# Mutating a helical minibinder against a Glaesserella parasuis kinase domain protein

## The starting design

The starting design was a 64-residue minibinder that laid two helices against a protein kinase domain-containing protein from Glaesserella parasuis, represented by a sequence that may be just one domain. All structures were computed, and every effect reported here rests on a prediction of the interface rather than a measurement.

Target sequence: MGLTKNLNSASTALTQIGQKMGTSQYMSPEILSGGDYSIQSDIFAIGVVMEELQLDSKYDKIMQKCTARKPKDRYMSVQEIINDINHLMGE

Starting binder sequence: GPNLSKNERKLRKTFREIAENKEKREEAKKKAKAGDPKAKEEAKKIRKKIIKLIVQLAKILLNQ

Backbone model:
Amino acid sequence: MGLTKNLNSASTALTQIGQKMGTSQYMSPEILSGGDYSIQSDIFAIGVVMEELQLDSKYDKIMQKCTARKPKDRYMSVQEIINDINHLMGE
Amino acid sequence: GPNLSKNERKLRKTFREIAENKEKREEAKKKAKAGDPKAKEEAKKIRKKIIKLIVQLAKILLNQ
């Protein structure tokens, strides 16, 4: 375990699951730089999961927005991601 | 919430299901490339399942 994090949440972060599975690939740039887990870092992790799965190209914009380098450029909530996926999946 | 191990278990299970279906999809894609039309349809069904699992993963994060 090469990373030290200030885990101040009552919830389980997707990034924490990745770390327990022995990988840092879901860590956002700000987490890798020593920042705290947040909804924004979980949004990044969702985007990485989508990228790994080589989905249809219609999902590319969702994945790219999830993984924007700066948190402020990502989705503001997980609900927005769900809404966009459901819309593309066939409403 | 007070059931962190329960939510962690849900996330881990969903994550494993995504990984398992990723592998099944790769096998089906190989068979489809070799000309098996049933495998082509199977790969499409697995892709749809994976997308639904991603939504499920996101909902667990949203509702914890």

On the binder's first helix, Leu11, Arg12, Phe15 and Ile18 covered a stretch of the target that included Leu14, Ile17, Tyr26 and Leu53. The second helix ran from binder Arg47, paired with target Asp56, through a row of hydrophobic side chains to binder Leu62, beside target Val78. Each step mutated the working design, meaning the best one up to that point.

## Step 1: Leu62 to Tyr

With Leu62 changed to Tyr, the binder was predicted to bind far more weakly than the starting design. Leu62, at the end of the second helix, had rested against target Val78 and Gln79. The mutant gave no reliable pose, so crowding by the larger, rigid ring was only a possible explanation.

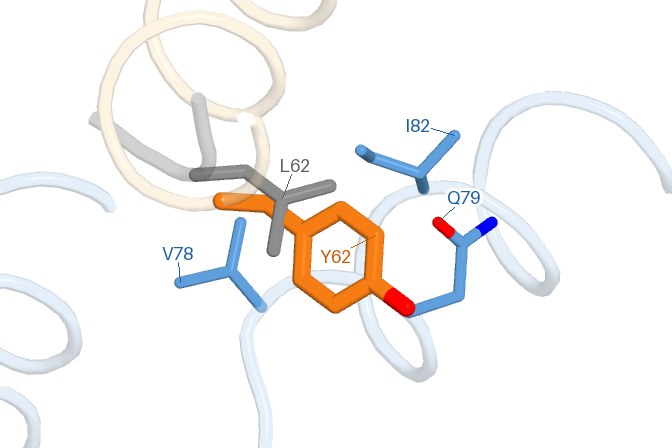
Leu62 to Tyr near target Val78, Gln79 and Ile82, with the old side chain gray, the new one orange and target residues blue. Throughout, dashed lines are the polar contacts of just the one model drawn; the text follows the consensus of the predictions, so the two can differ.

## Step 2: Arg12 to Phe and Glu26 to Lys

When Arg12 became Phe and Glu26 became Lys, predicted binding went down. Arg12, on the first helix, had lain against target Ile17 and Lys20, close to the latter's positive charge. Phe removed that like-charge pairing, kept both contacts and added target Met21, while Lys26 lost a marginal contact with target Gln54. These changes did not readily explain the decline, and neither mutation could be singled out.

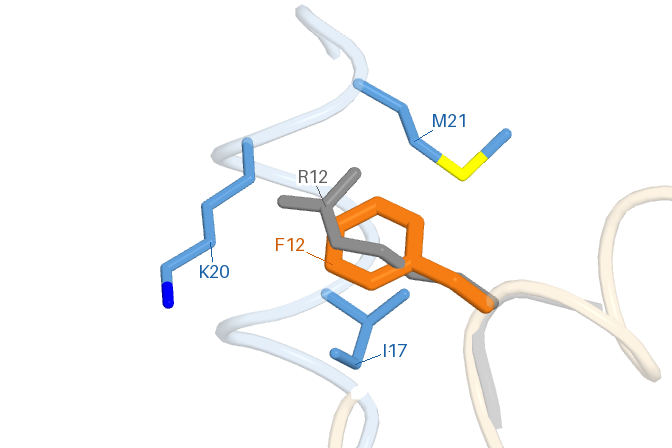
Arg12 to Phe beside target Ile17, Lys20 and Met21.

## Step 3: Arg12 to Val

Arg12 to Val presumably made the binder far inferior to the working design in predicted binding. Val still touched target Ile17 but no longer reached Lys20, and binder Leu11 lost target Thr12. A short, beta-branched residue covers less surface and suits a helix poorly, which may have outweighed any relief of charge repulsion.

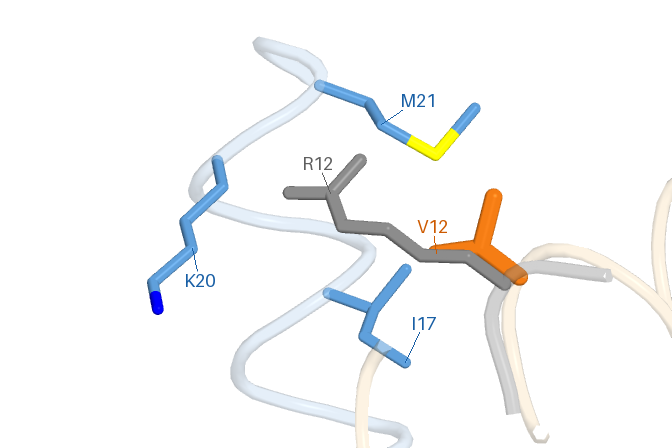
Arg12 to Val with target Ile17, Lys20 and Met21.

## Step 4: Arg47 to His

The predicted affinity conferred by Arg47 to His exceeded that of the working design. On the second helix, the salt bridge to target Asp56 gave way to a hydrogen bond with the same residue, and both His47 and binder Ile54 gained contact with target Leu55. Binder Arg25 lost its hydrogen bond to the backbone of target Gln54. The compact ring may have allowed closer packing while still giving the aspartate a polar partner. His47 was carried forward.

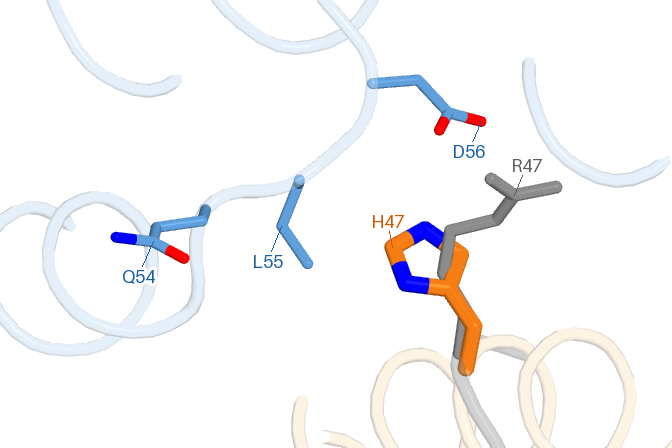
Arg47 to His next to target Gln54, Leu55 and Asp56.

## Step 5: Pro2 to Leu

Relative to the working design, Pro2 to Leu was predicted to bind about the same. Neither side chain, in the binder's opening loop, touched the target consistently, so the added hydrophobic surface apparently found no partner. Pro2 stayed.

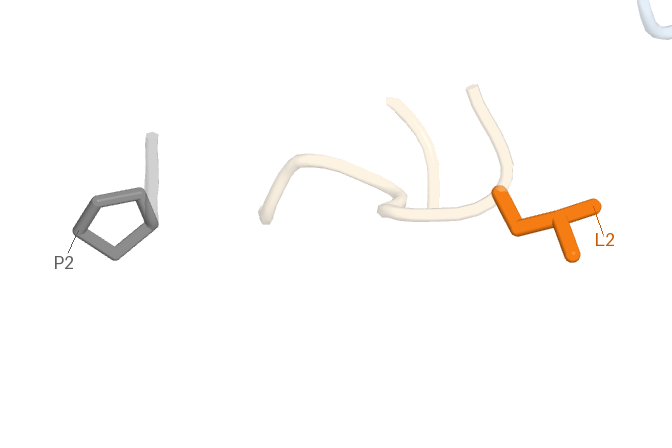
Pro2 to Leu, with the old binder laid onto the new pose and no target residue close enough to draw.

## Step 6: Asn3 to His and Leu57 to Met

The binder carrying Asn3 to His and Leu57 to Met was predicted to bind about as strongly as the working design. Loop position 3 remained off the interface. On the second helix, the flexible Met57 kept the leucine's contact with target Leu14 and also reached Ile46 and Val49. Binder Gln64 gained a hydrogen bond to the backbone of target Ala10, while binder Leu61 lost target Asp42. The wider reach brought no net benefit, and neither mutation was kept.

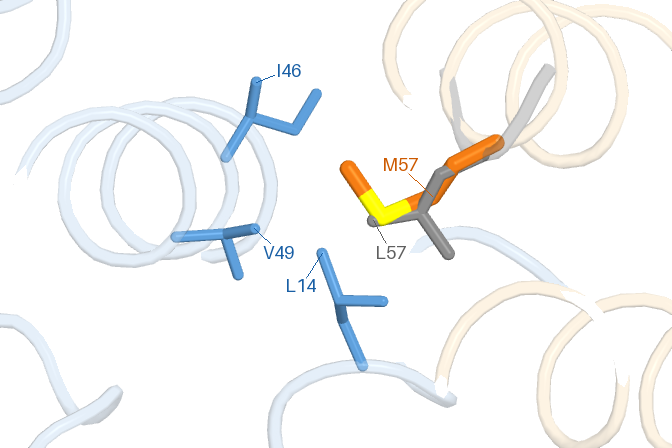
Leu57 to Met among target Leu14, Ile46 and Val49.

## Step 7: Lys22 to Asn and Ile51 to Trp

On changing Lys22 to Asn and Ile51 to Trp, predicted binding fell sharply. Lys22, on the first helix, had leaned on target Leu53, and Ile51, on the second, had fitted against target Tyr59 and Met89. No dependable pose emerged for the mutant. Trp may have been too bulky or Asn too short, but the pair could not be separated.

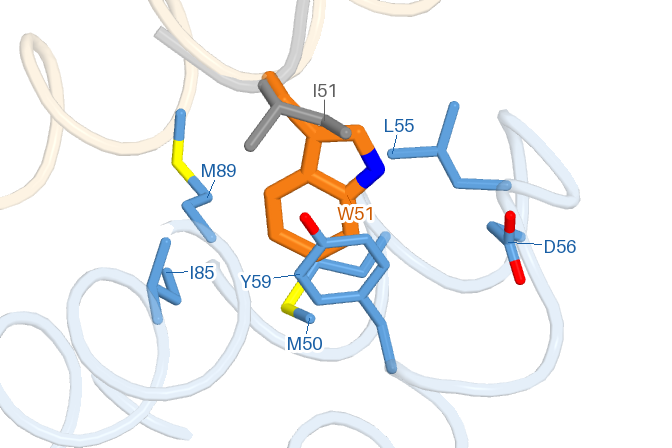
Ile51 to Trp amid target Met50, Leu55, Asp56, Tyr59, Ile85 and Met89.

## Step 8: Ile50 to Glu and Ile51 to Phe

For predicted binding, Ile50 to Glu with Ile51 to Phe left the binder far below the working design. Ile50 had covered target Leu53, next to the contacts of Ile51 with target Tyr59 and Met89. Again the complex could not be placed with confidence. A carboxylate against a leucine would be costly, and an aromatic at 51 had now appeared in both poorly rated pairs at that position, although never alone.

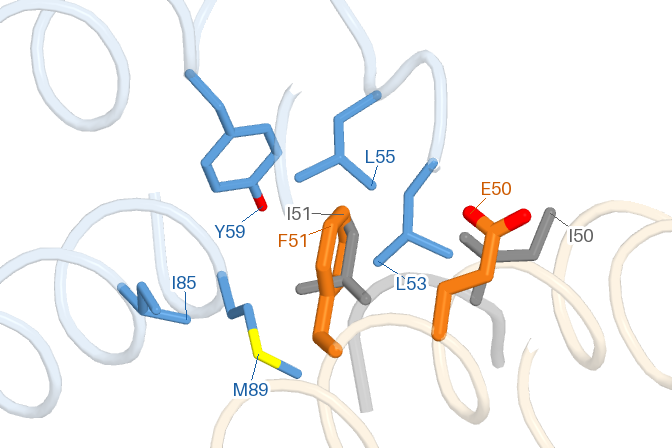
Ile50 to Glu and Ile51 to Phe near target Leu53, Leu55, Tyr59, Ile85 and Met89.

## Step 9: Arg12 to Glu and Phe15 to Leu

Together, Arg12 to Glu and Phe15 to Leu conferred a predicted affinity above that of the working design. Glu12 kept target Ile17, added Met21 and removed the positive charge near target Lys20, though no salt bridge appeared. Phe15 had by then been touching target Leu14, Met21, Tyr26 and Val49, and the smaller Leu retained all but Val49. Better charge matching, an easier fit or both could have been responsible. Both mutations were carried forward.

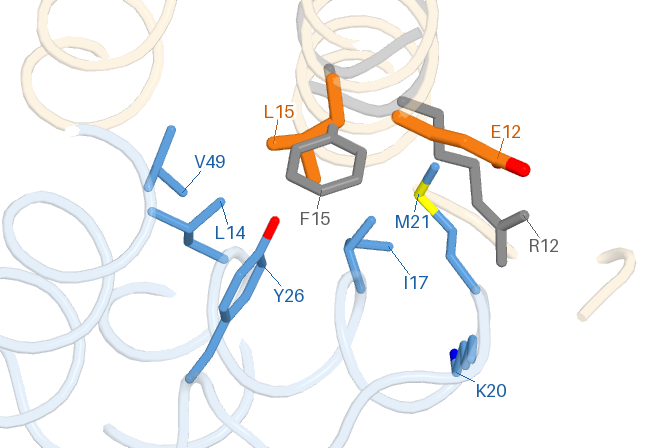
Arg12 to Glu and Phe15 to Leu with target Leu14, Ile17, Lys20, Met21, Tyr26 and Val49.

## Step 10: Glu23 to Arg

Compared with the working design, Glu23 to Arg probably bound about the same, according to the prediction. This first-helix position had no lasting target contact with either charge, which likely explained the indifference. Glu23 was retained.

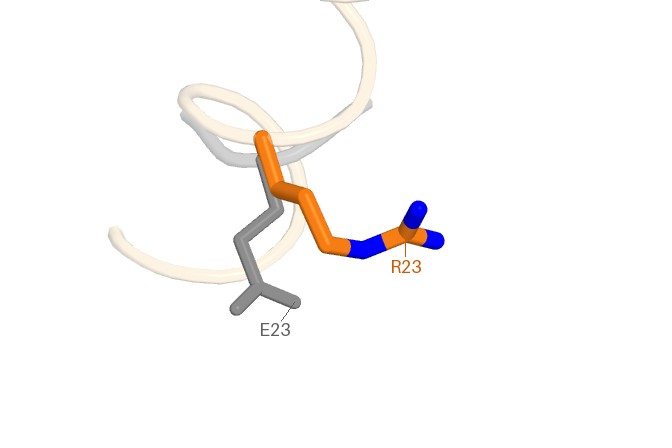
Glu23 to Arg, with no target residue near enough to be shown.

## Step 11: Glu41 to Ala and Lys52 to Arg

With Glu41 to Ala and Lys52 to Arg, the binder was expected to bind about as well as the working design. On the second helix, position 41 stayed clear of the target, and position 52 only grazed target Met89 before and after. Neither mutation was adopted.

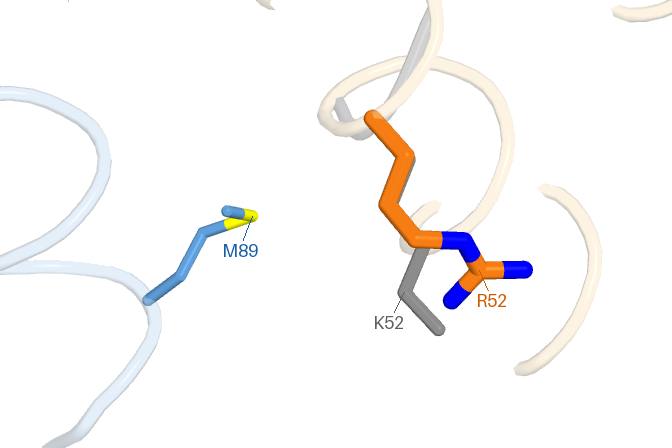
Lys52 to Arg beside target Met89.

## Step 12: Leu62 to Ala

When Leu62 was trimmed to Ala, predicted binding stayed roughly put. Leu had been touching target Val78, Gln79 and Ile82. Ala kept only Val78, which binder Leu61 now also reached. Together with the Tyr result, this suggested that the site tolerated lost bulk more easily than a large ring. Leu62 remained.

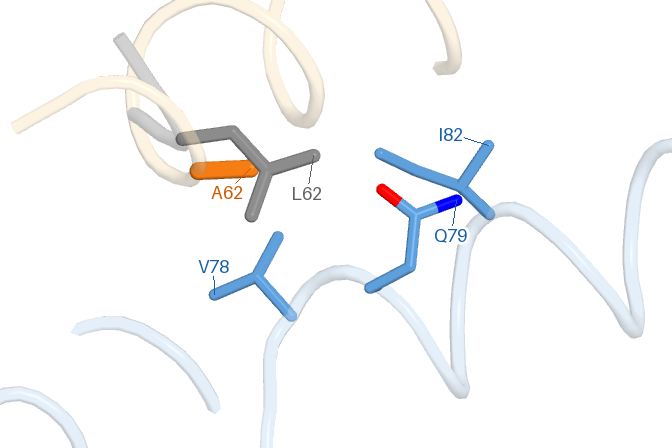
Leu62 to Ala near target Val78, Gln79 and Ile82.

## Step 13: Lys52 to Arg

Lys52 to Arg alone left the binder on par with the working design in predicted binding. Both long, positive side chains merely brushed target Met89, so the exchange altered little at the interface. It was not kept.

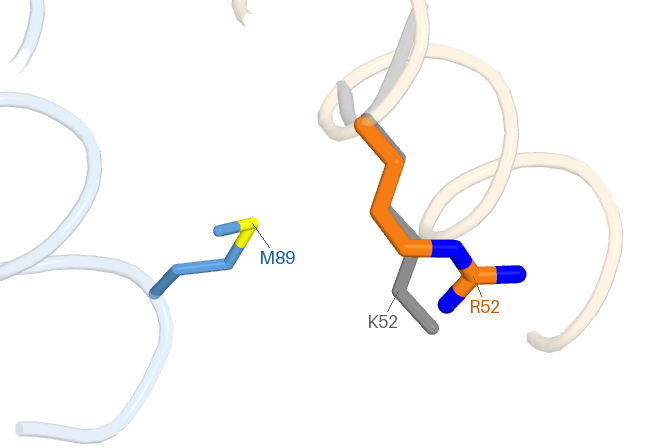
The single mutation Lys52 to Arg, shown with target Met89.

## Step 14: Arg16 to Asn

The affinity computed for Arg16 to Asn roughly equalled that of the working design. Arg16, on the first helix, had lain against target Met21, which the shorter Asn scarcely reached. That contact seemed to contribute little, and Arg16 stayed.

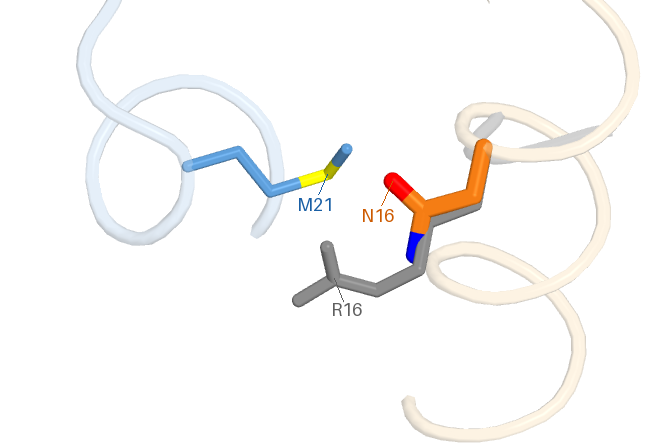
Arg16 to Asn next to target Met21.

## Step 15: Leu57 to Tyr

Relative to the working design, Leu57 to Tyr was predicted to bind worse. Leu had been sitting against target Leu14 and Val49, whereas Tyr touched Ile46 and the pose shifted. Binder Leu15 lost target Leu14 and Met21, and binder Leu61 also lost Leu14. Where flexible Met had been accommodated, the rigid ring seemed to pry both helices off this patch. It was discarded.

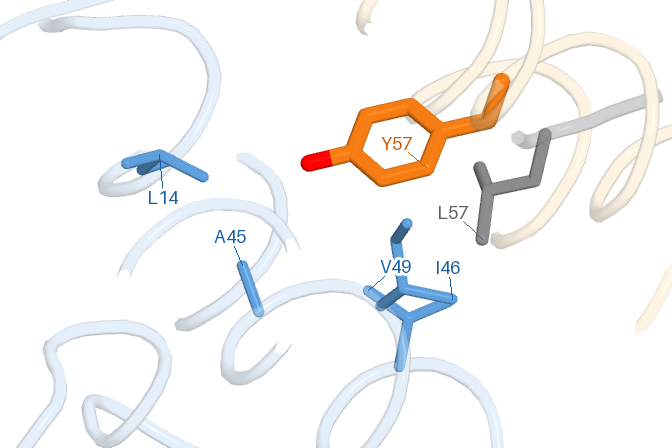
Leu57 to Tyr among target Leu14, Ala45, Ile46 and Val49.

## Step 16: Glu12 to Leu and Ala58 to Leu

Combining Glu12 to Leu with Ala58 to Leu gave weaker predicted binding than the working design. Leu12 lost target Met21 and barely reached Ile17. On the second helix, Ala58 had touched only target Ile82, and Leu added Ile46, Val78 and Ile81. Binder Ile51 also gained target Leu55. However, binder Leu15 lost target Met21, Lys59 lost target Ile82, and Lys22 lost a hydrogen bond to the backbone of target Glu52. Extra bulk at 58 may have unseated other contacts, or losing Glu12 may have been the cost. Neither mutation was kept.

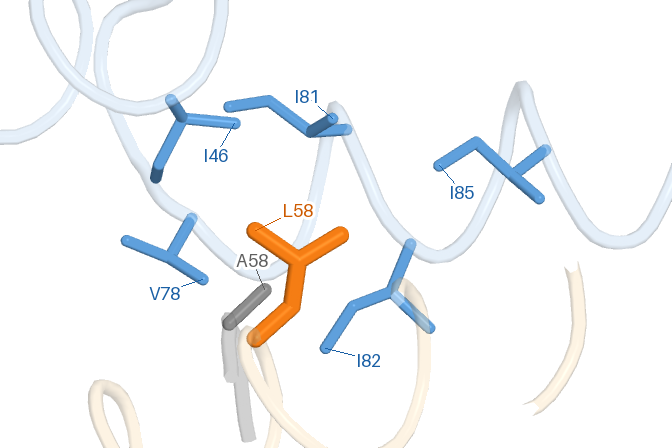
Ala58 to Leu facing target Ile46, Val78, Ile81, Ile82 and Ile85.

## Step 17: Gly1 to Ser

After Gly1 to Ser, predicted binding held about level. The binder's first residue made no consistent target contact in either form, and a new contact between binder Leu4 and target Lys20 brought no clear advantage. Gly1 stayed.

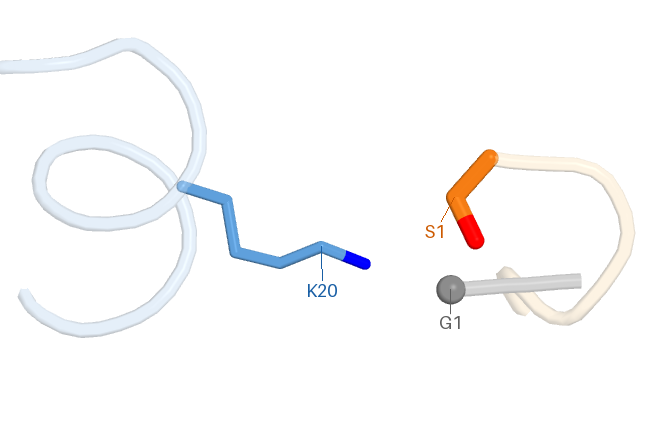
Gly1 to Ser with target Lys20.

## The final design and what the target wants

The best design was the one from step 9, carrying Arg12 to Glu, Phe15 to Leu and Arg47 to His. It had a confidently modelled interface and was predicted to bind better than the start.

Final binder sequence: GPNLSKNERKLEKTLREIAENKEKREEAKKKAKAGDPKAKEEAKKIHKKIIKLIVQLAKILLNQ

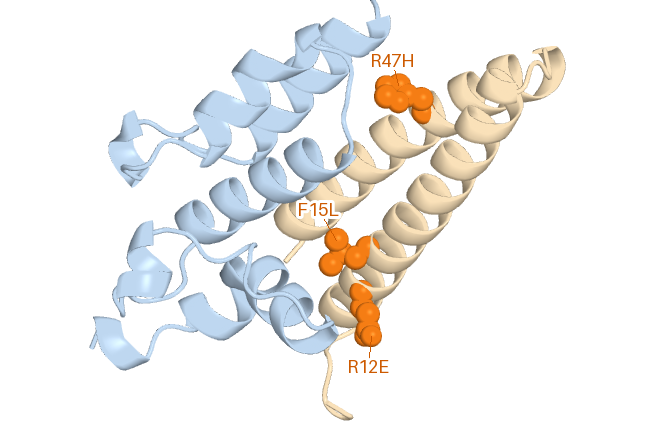
The final complex, with the target pale blue, the binder pale orange and the side chains that differ from the start as orange spheres.

The predictions favored an interface carried by medium-sized aliphatic side chains. Binder Leu15, Leu57 and Leu61 surrounded target Leu14, with Met tolerated at 57. Binder Ile18, Ile50 and Ile54 gathered on target Leu53, Ile51 met target Tyr59 and Met89, and Ala58 sat against target Ile82. Several of these positions were never varied, so their roles were inferred from contacts alone.

At the edges, the predictions preferred His at binder position 47, hydrogen bonding to target Asp56 and packing on Leu55, and Glu at 12 in combination with Leu15. Position 62 accepted Leu or Ala, while changes at 1, 2, 3, 16, 23, 41 and 52 made little difference.

The clearest things to avoid were Tyr at 57 or 62 and Val at 12. Aromatics at 51, Glu at 50, Asn at 22, Lys at 26, Leu at 58 and Phe or Leu at 12 were also suspect, though each was tried only alongside another mutation. Overall, the predictions favored side chains that fitted without displacing their neighbors over larger ones that simply touched more of the target.